# Shaping a minibinder against a HypC/HybG/HupF family chaperone

The binder covered a largely hydrophobic patch of strands and loops on its target, a bacterial hydrogenase formation chaperone of the HypC/HybG/HupF family. Leucine, valine, phenylalanine and methionine lay there beside a histidine. All structures and binding outcomes described here were computed, and none was measured.

Target sequence: MCIGIPGQIVAREADGSARVDVCGVQRDVNLALVGEASVGQWVLVHVGFAMSVIDEAEARDTLDALQNMFEVEPDVGALLYGEERG

Starting minibinder, 91 residues: SRQADAIRQYVREGAKYPGEGVLGLKMLLKKFVRGELSVAELSDDLIEEIAETMKEFAGKPEIFESEEDRLRIRREAEENLRRIRELKAAQ

Predicted structure:
Amino acid sequence: MCIGIPGQIVAREADGSARVDVCGVQRDVNLALVGEASVGQWVLVHVGFAMSVIDEAEARDTLDALQNMFEVEPDVGALLYGEERG
Amino acid sequence: SRQADAIRQYVREGAKYPGEGVLGLKMLLKKFVRGELSVAELSDDLIEEIAETMKEFAGKPEIFESEEDRLRIRREAEENLRRIRELKAAQ
């Protein structure tokens, strides 16, 4: 299992955060742990932070793998810990 | 700094959920060793906070898949922390 859920950056904030679309749900994600990341790029999101920048093919492969796991554990929100970021 | 604040926040958020937190700290240490994150703004105090947090996680056997996994992750973290201190001293 990879560390994090793929999401696509839809907007950036000056404070080092971004709005990220994770399976249709937009979340606030801190980008400070990855280098440069731009709108349209994909990231792996863990505990409200982007842990790596990935390309679209890798994102698709990861989402496919997670989709099989989601048939057993369907709560995507729990995997992201997004509520704890406020 | 912004990066130092984010690292501290990531460590503290992970501490609320030790199972996910230990995986997060494992990855964070690897980022420093691999040069994906610079050690330049990583203060000695922050390094020790990370080390103490990993020790706290290692003291909770229930968050690991096995005792073998716990010991492996602990040893890996100690090795990566040593490497991070070496990298910081070399700059």
């Amino acid at each position: 299992m990879c560390i994090g859920i793929p999401g696509q950056i839809v907007a950036r904030e000056a404070d080092g955060s971004a709005r990220v679309d994770v399976c249709g749900v937009q979340r606030d994600v801190n980008l400070a742990l990855v280098g440069e990341a731009s709108v349209g790029q994909w990231v792996l999101v863990h505990v409200g932070f982007a842990m790596s920048v990935i390309d679209e093919a890798e994102a698709r492969d990861t989402l496919d793998a997670l989709q099989n796991m989601f048939e057993v554990e369907p709560d995507v929100g729990a995997l992201l810990y997004g509520e704890e970021r406020g | 700094s912004r990066q130092a604040d984010a690292i501290r926040q990531y460590v503290r958020e992970g501490a609320k959920y030790p199972g996910e937190g230990v995986l997060g700290l494992k990855m964070l240490l690897k980022k420093f060793v691999r040069g994906e994150l610079s050690v330049a703004e990583l203060s000695d105090d922050l390094i020790e906070e990370i080390a103490e947090t990993m020790k706290e996680f290692a003291g909770k056997p229930e968050i690991f898949e096995s005792e073998e996994d716990r010991l492996r992750i602990r040893r890996e973290a100690e090795e990566n922390l040593r490497r991070i201190r070496e990298l910081k001293a070399a700059q």

The binder's first two helices and a nearby loop met target L33, H46, V47, F49 and M51. Each mutant was made from, and compared with, the best design so far, called the incumbent.

## 1. Q3F

Binder Q3, early in helix 1, only grazed target A32. Judged against the incumbent, Q3F was predicted to confer greatly diminished binding. The mutant could not be placed reliably on the target, and so slight an original contact did not explain the loss.

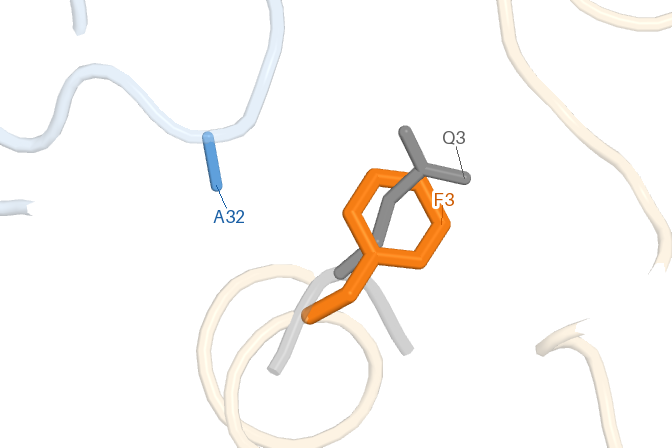
Q3F beside target A32, with the old side chain in gray, the new one in orange and the target in blue. Each close-up shows one of several predicted models, with close polar atoms joined by dashes; only those that persist from model to model count as bonds in the text.

## 2. Y10L+L23M+M27L

Binder Y10, in helix 1, lay against target L33, V47, F49 and M51 and hydrogen-bonded to H46. In helix 2, binder L23 brushed target I3, and binder M27 rested on target M51. The mutant performed far worse than the incumbent in the prediction, with no dependable binding arrangement. Leucine lacks tyrosine's ring and hydroxyl, which made Y10L a suspect, although the edits were not separated.

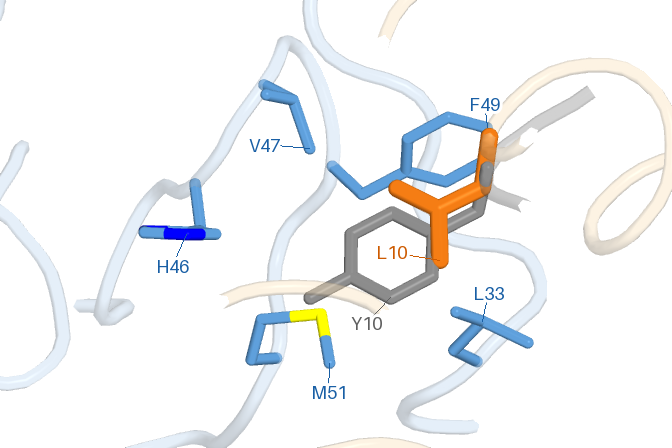
Y10L among target L33, H46, V47, F49 and M51.

## 3. L81I

Binder L81, in helix 4, had no lasting contact with the target. After L81I, the binder was expected to show about the same affinity as the incumbent. Isoleucine also stayed clear of the target, which probably explained the tolerance. The edit was not kept.

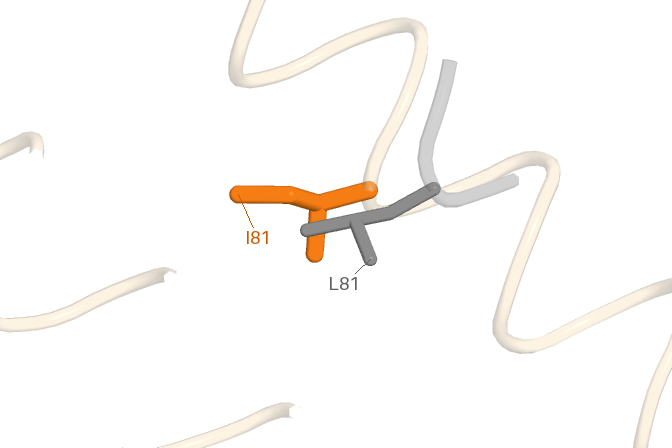
L81I, with no target residue near enough to draw.

## 4. Y10M+Y17L+E20K

Binder Y10 sat on the hydrophobic patch, and both it and E20, in helix 2, hydrogen-bonded to target H46. The binder's loop residue Y17 made no regular contact. Following these edits, predicted binding was sharply reduced, and no credible complex emerged. Replacing both partners of H46 may have been responsible, but no single edit could be blamed.

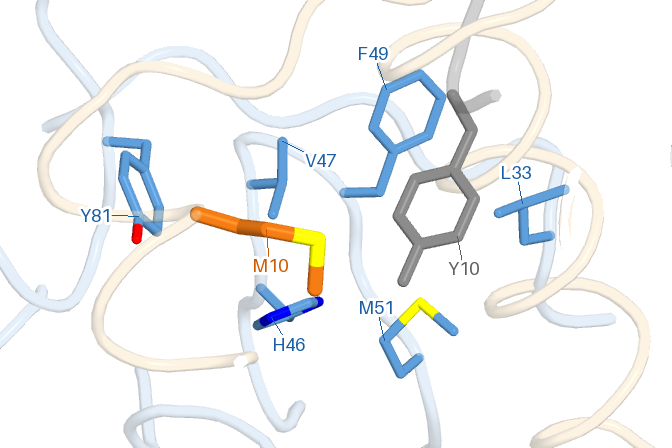
Y10M overlaid on the earlier design's pose, near target L33, H46, V47, F49, M51 and Y81.

## 5. R2I+A6S+Q9M

In helix 1, binder R2 hydrogen-bonded to the backbone of target A14 and leaned on D15. Binder A6 skimmed target N30, A32 and F49, while binder Q9 lay against F49. The computation suggested that the edits left affinity about where it was, and they were dropped.

I2 lost contact, S6 hydrogen-bonded to target N30, and M9 only grazed F49. The new bond may have offset the losses, or all these contacts may have mattered little.

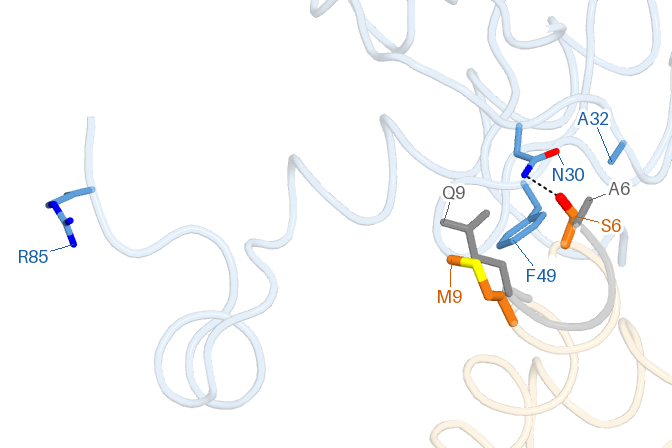
A6S and Q9M with target N30, A32, F49 and R85.

## 6. L37V

Binder L37 reached from a loop to rest against target L33. The L37V mutant's predicted affinity sank below the incumbent's. Valine scarcely reached L33, although binder Q3 gained a hydrogen bond to the backbone of target A32. The shorter side chain probably gave up useful hydrophobic packing.

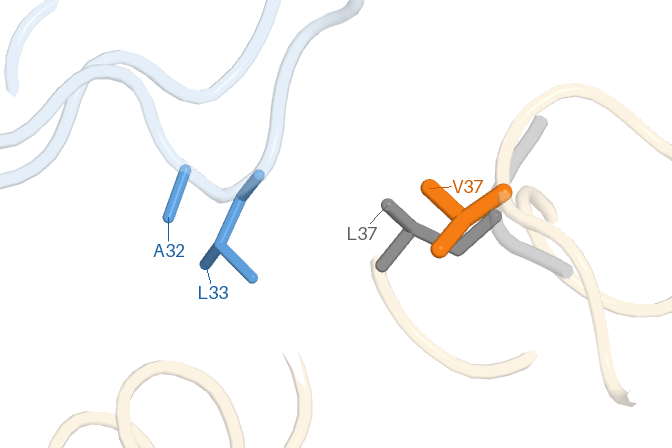
L37V beside target A32 and L33.

## 7. L37R

The same binder leucine, in contact with target L33, became arginine. Judged against the incumbent, L37R conferred much weaker modelled binding. No reliable placement was found, plausibly because a long, charged side chain was a poor partner for the target's leucine.

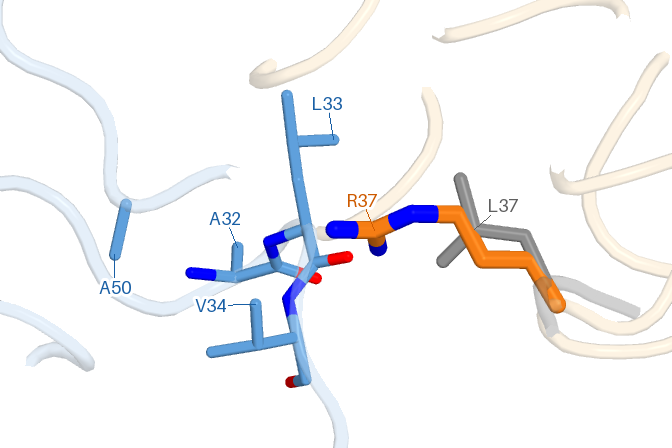
L37R overlaid on the earlier design's pose, with target A32, L33, V34 and A50.

## 8. R2V+L23P+M27A

Binder R2 contacted target A14 and D15, binder L23 brushed target I3, and binder M27 covered target M51. This mutant was predicted to perform far worse than the incumbent, still the starting design, and its position on the target was uncertain. Proline could have disrupted helix 2 and alanine could have left a gap over M51, but neither effect was isolated.

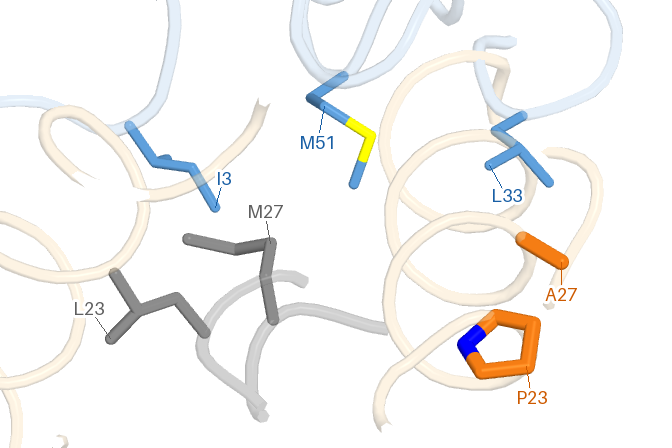
M27A and L23P overlaid on the earlier design's pose, with target I3, L33 and M51.

## 9. G14A

Binder G14, in helix 1, made no sustained target contact. After G14A, the binder showed a large predicted gain in affinity, and this mutant became the incumbent.

The alanine made no sustained contact either. Elsewhere, binder R2 and Q3 gained hydrogen bonds to the backbones of target D15 and A32, respectively, and binder Y17 settled against target V47. Alanine favors a helix more than glycine does, so it probably steadied helix 1 and helped position the residues that did touch the target.

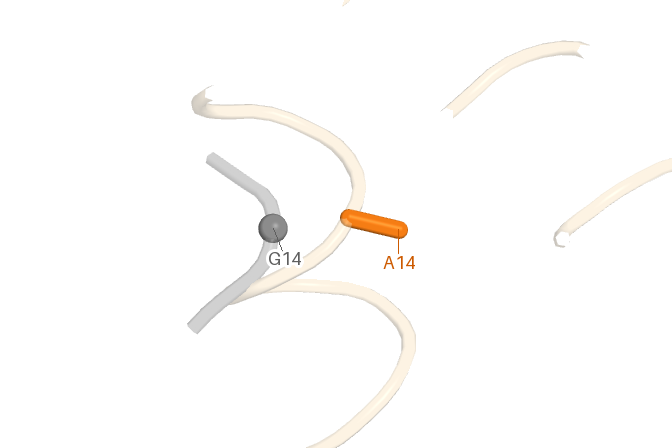
G14A, with no target residue close enough to appear.

## 10. Q9I+Y10V+E20F

In the new incumbent, binder Q9 lay on target F49, binder Y10 spanned the patch and bonded to target H46, and binder E20 touched H46 without a hydrogen bond. Following these edits, computed binding was greatly reduced, with no trustworthy complex. Valine probably could not fill the tyrosine's place, though the other edits may have contributed.

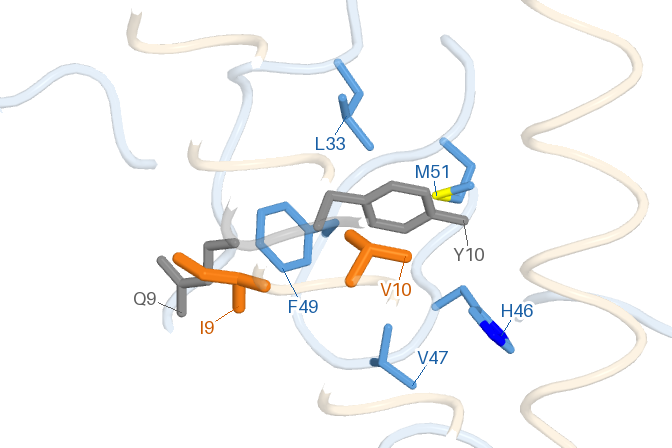
Y10V and Q9I with target L33, H46, V47, F49 and M51.

## 11. Q9M

Binder Q9, resting on target F49, was changed alone. It seemed that Q9M left predicted affinity essentially where it was. Methionine also lay against F49, suggesting that a flexible side chain of this length sufficed, with or without an amide. Glutamine stayed.

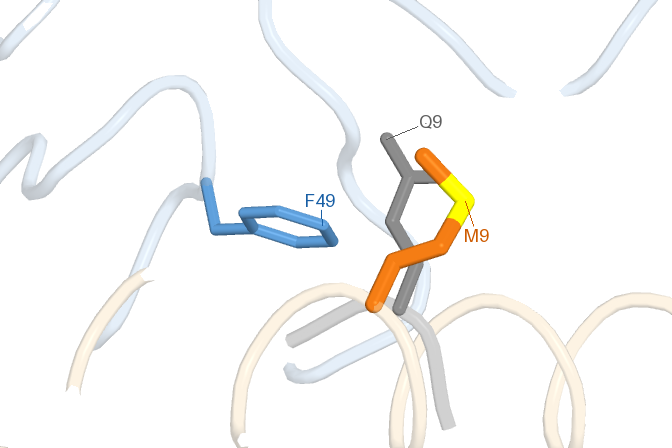
Q9M beside target F49.

## 12. R2Y+Y10L+K31L

Binder R2 bonded to the backbone of target D15, and binder Y10 occupied the central patch. From helix 2, binder K31 hydrogen-bonded to the backbones of target L33 and M51. The mutant's computed affinity sank far below the incumbent's, and no convincing arrangement was found. Leucine could not supply the side-chain hydrogen bonds of either Y10 or K31, a possible cause, but each edit's share was unknown.

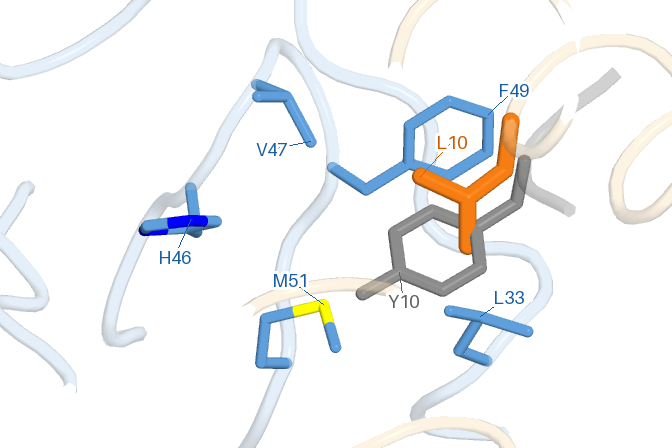
Y10L with target L33, H46, V47, F49 and M51.

## 13. A6I

Binder A6 lightly touched target N30, A32 and F49. Judged against the incumbent, A6I was predicted to confer severely diminished binding.

Isoleucine pressed against A32 and F49, but binder Q3 lost its hydrogen bond to the A32 backbone. Since serine had been tolerated here in mutant 5, the likely problem was bulk, which may have shifted helix 1 even as it added local contact.

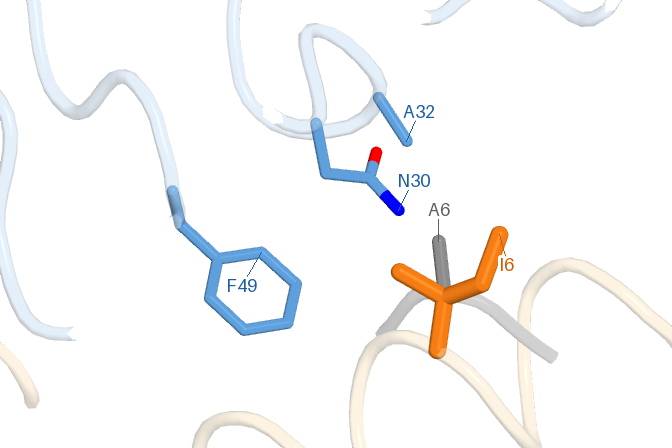
A6I among target N30, A32 and F49.

## 14. E20S

Binder E20 lay against target H46. The E20S mutant performed better than the incumbent in the prediction and replaced it, carrying G14A+E20S forward.

Serine kept the contact and added a hydrogen bond to H46. Its short side chain probably placed a hydroxyl at a suitable distance from the histidine, without the cost of confining a flexible, charged glutamate.

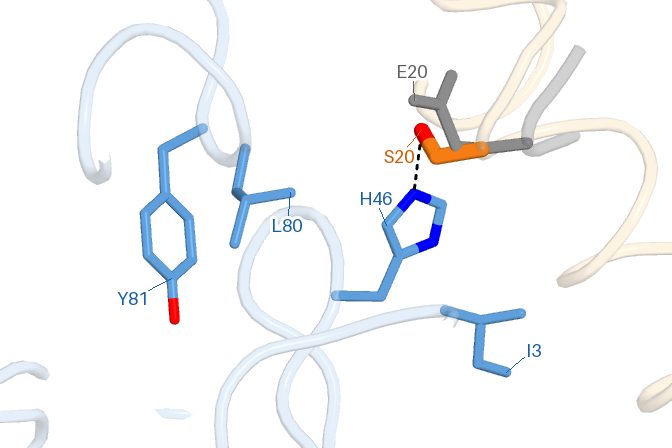
E20S with target I3, H46, L80 and Y81.

## 15. G21Q+L28D+L37K

Binder G21 and L28, in helix 2, grazed target H46 and L33, respectively, and binder L37 rested on L33. Following these edits, modelled binding was drastically reduced, and the binder had no well-defined placement. Charges beside the hydrophobic L33 were a plausible cause, as was crowding by the glutamine.

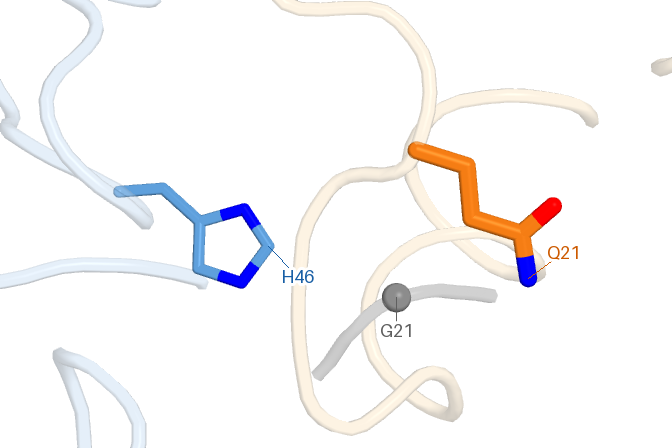
G21Q overlaid on the earlier design's pose, near target H46.

## 16. Q3F

Binder Q3 now hydrogen-bonded to the backbone of target A32. Here Q3F appeared to leave computed affinity about where it was, and it was not retained.

Phenylalanine merely brushed A32, so the bond seemed dispensable. The contrast with mutant 1 suggested that a binder carrying G14A+E20S could absorb a change that the starting design could not.

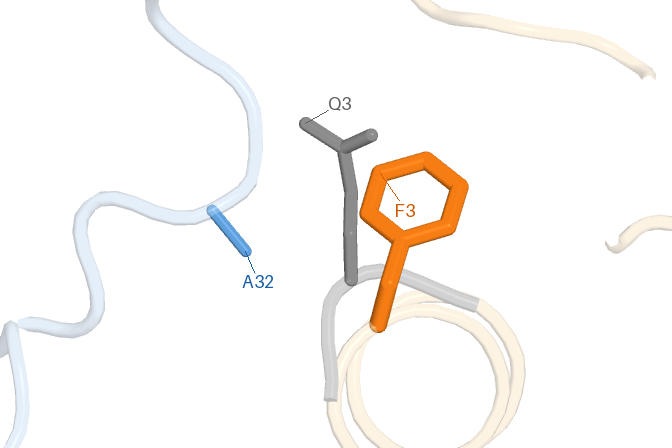
Q3F next to target A32.

## 17. A6F+Y10I+K26L

Binder A6 skimmed target N30, A32 and F49, binder Y10 held the patch and target H46, and binder K26, in helix 2, had no persistent contact. The mutant's expected affinity fell far below the incumbent's, and no reliable complex was obtained. Both bulk at position 6 and loss of the tyrosine fitted earlier declines, though their effects could not be separated.

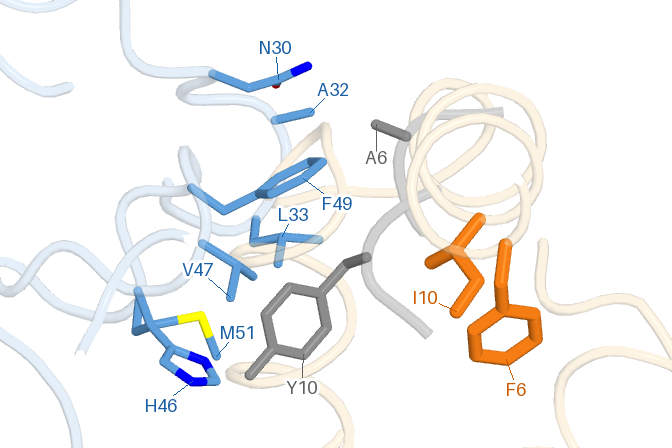
Y10I and A6F overlaid on the earlier design's pose, with target N30, A32, L33, H46, V47, F49 and M51.

## 18. I7V

Binder I7, in helix 1, made glancing contact with target L33. Judged against the incumbent, I7V conferred no appreciable change in predicted binding and was set aside. Valine kept the light touch, while binder Q3 lost its bond to the backbone of target A32. Neither that bond nor the extra methyl group seemed important.

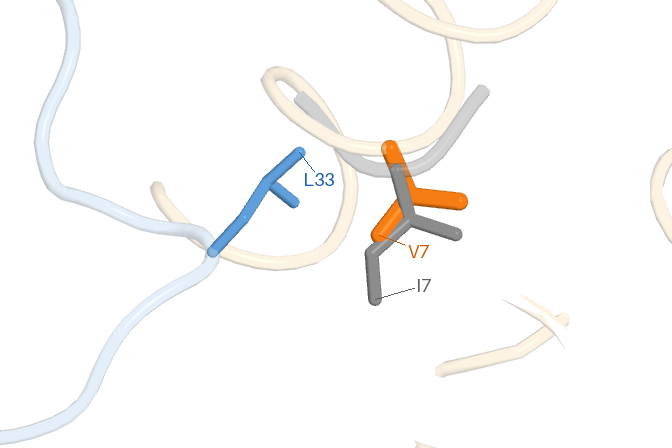
I7V beside target L33.

## 19. Q3F+I7V+M27Q

Binder Q3 bonded to the backbone of target A32, binder I7 grazed target L33, and binder M27 lay against target I3 and M51. This mutant was predicted to perform better than the incumbent, and all three edits were kept.

F3 and V7 made only light contacts, whereas Q27 hydrogen-bonded to the backbones of target I3 and M51 while still resting on M51. Binder Y17 gained contact with target Y81, and binder R2 lost its bond to target D15. Q3F and I7V had each been neutral on this incumbent, so the glutamine's amide was the likeliest source of the gain. However, M27Q was never tried alone, and a joint effect remained possible.

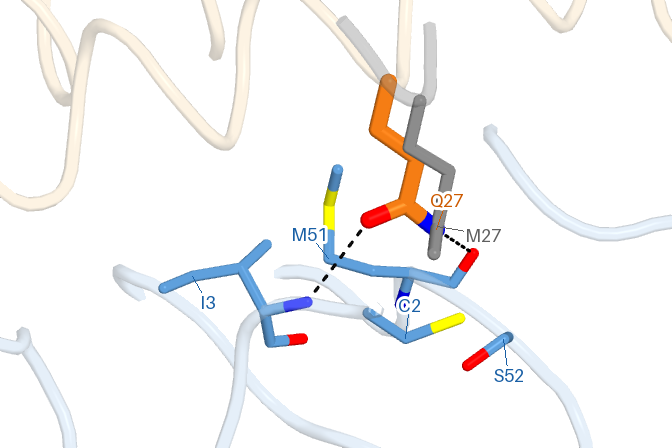
M27Q with target C2, I3, M51 and S52.

## The final design

The best design overall was mutant 19, carrying Q3F+I7V+G14A+E20S+M27Q. Its interface was modelled with confidence, and its predicted binding far exceeded that of the start.

Final sequence: SRFADAVRQYVREAAKYPGSGVLGLKQLLKKFVRGELSVAELSDDLIEEIAETMKEFAGKPEIFESEEDRLRIRREAEENLRRIRELKAAQ

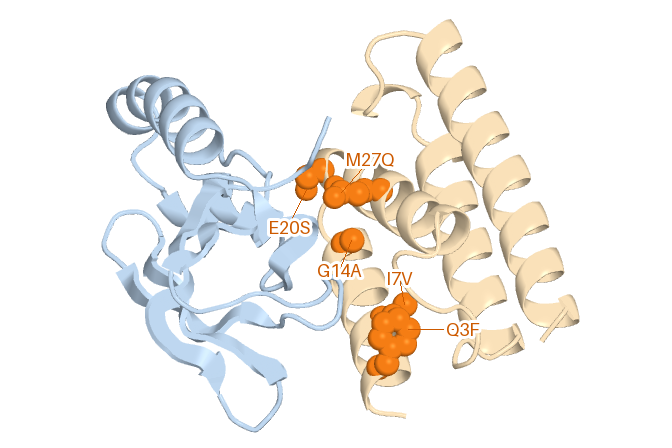
The whole final complex, with the target in pale blue, the binder in pale orange and the side chains changed from the start as orange spheres.

## What this target wants from a binder

The predictions favored tyrosine at binder position 10, covering target L33, V47, F49 and M51 and hydrogen-bonding to H46. Every mutant that replaced it fared far worse, although each carried other edits. Hydrophobic support came from binder L28 and L37 on target L33, binder L23 on target I3, and binder Y17 on target V47, Y81 and E83. At binder position 9, either glutamine or methionine served against target F49.

Around this core, the favored design placed polar groups: serine at binder position 20 for target H46, glutamine at 27 for the backbones of target I3 and M51, and lysine at 31 for those of target L33 and M51. Binder positions 3 and 7 were more forgiving once G14A+E20S was present.

The predictions also favored alanine over glycine at binder position 14, probably for a steadier helix. They argued against bulk at position 6, a shorter or charged side chain at 37 and, from combined edits only, proline in helix 2 or loss of the central tyrosine.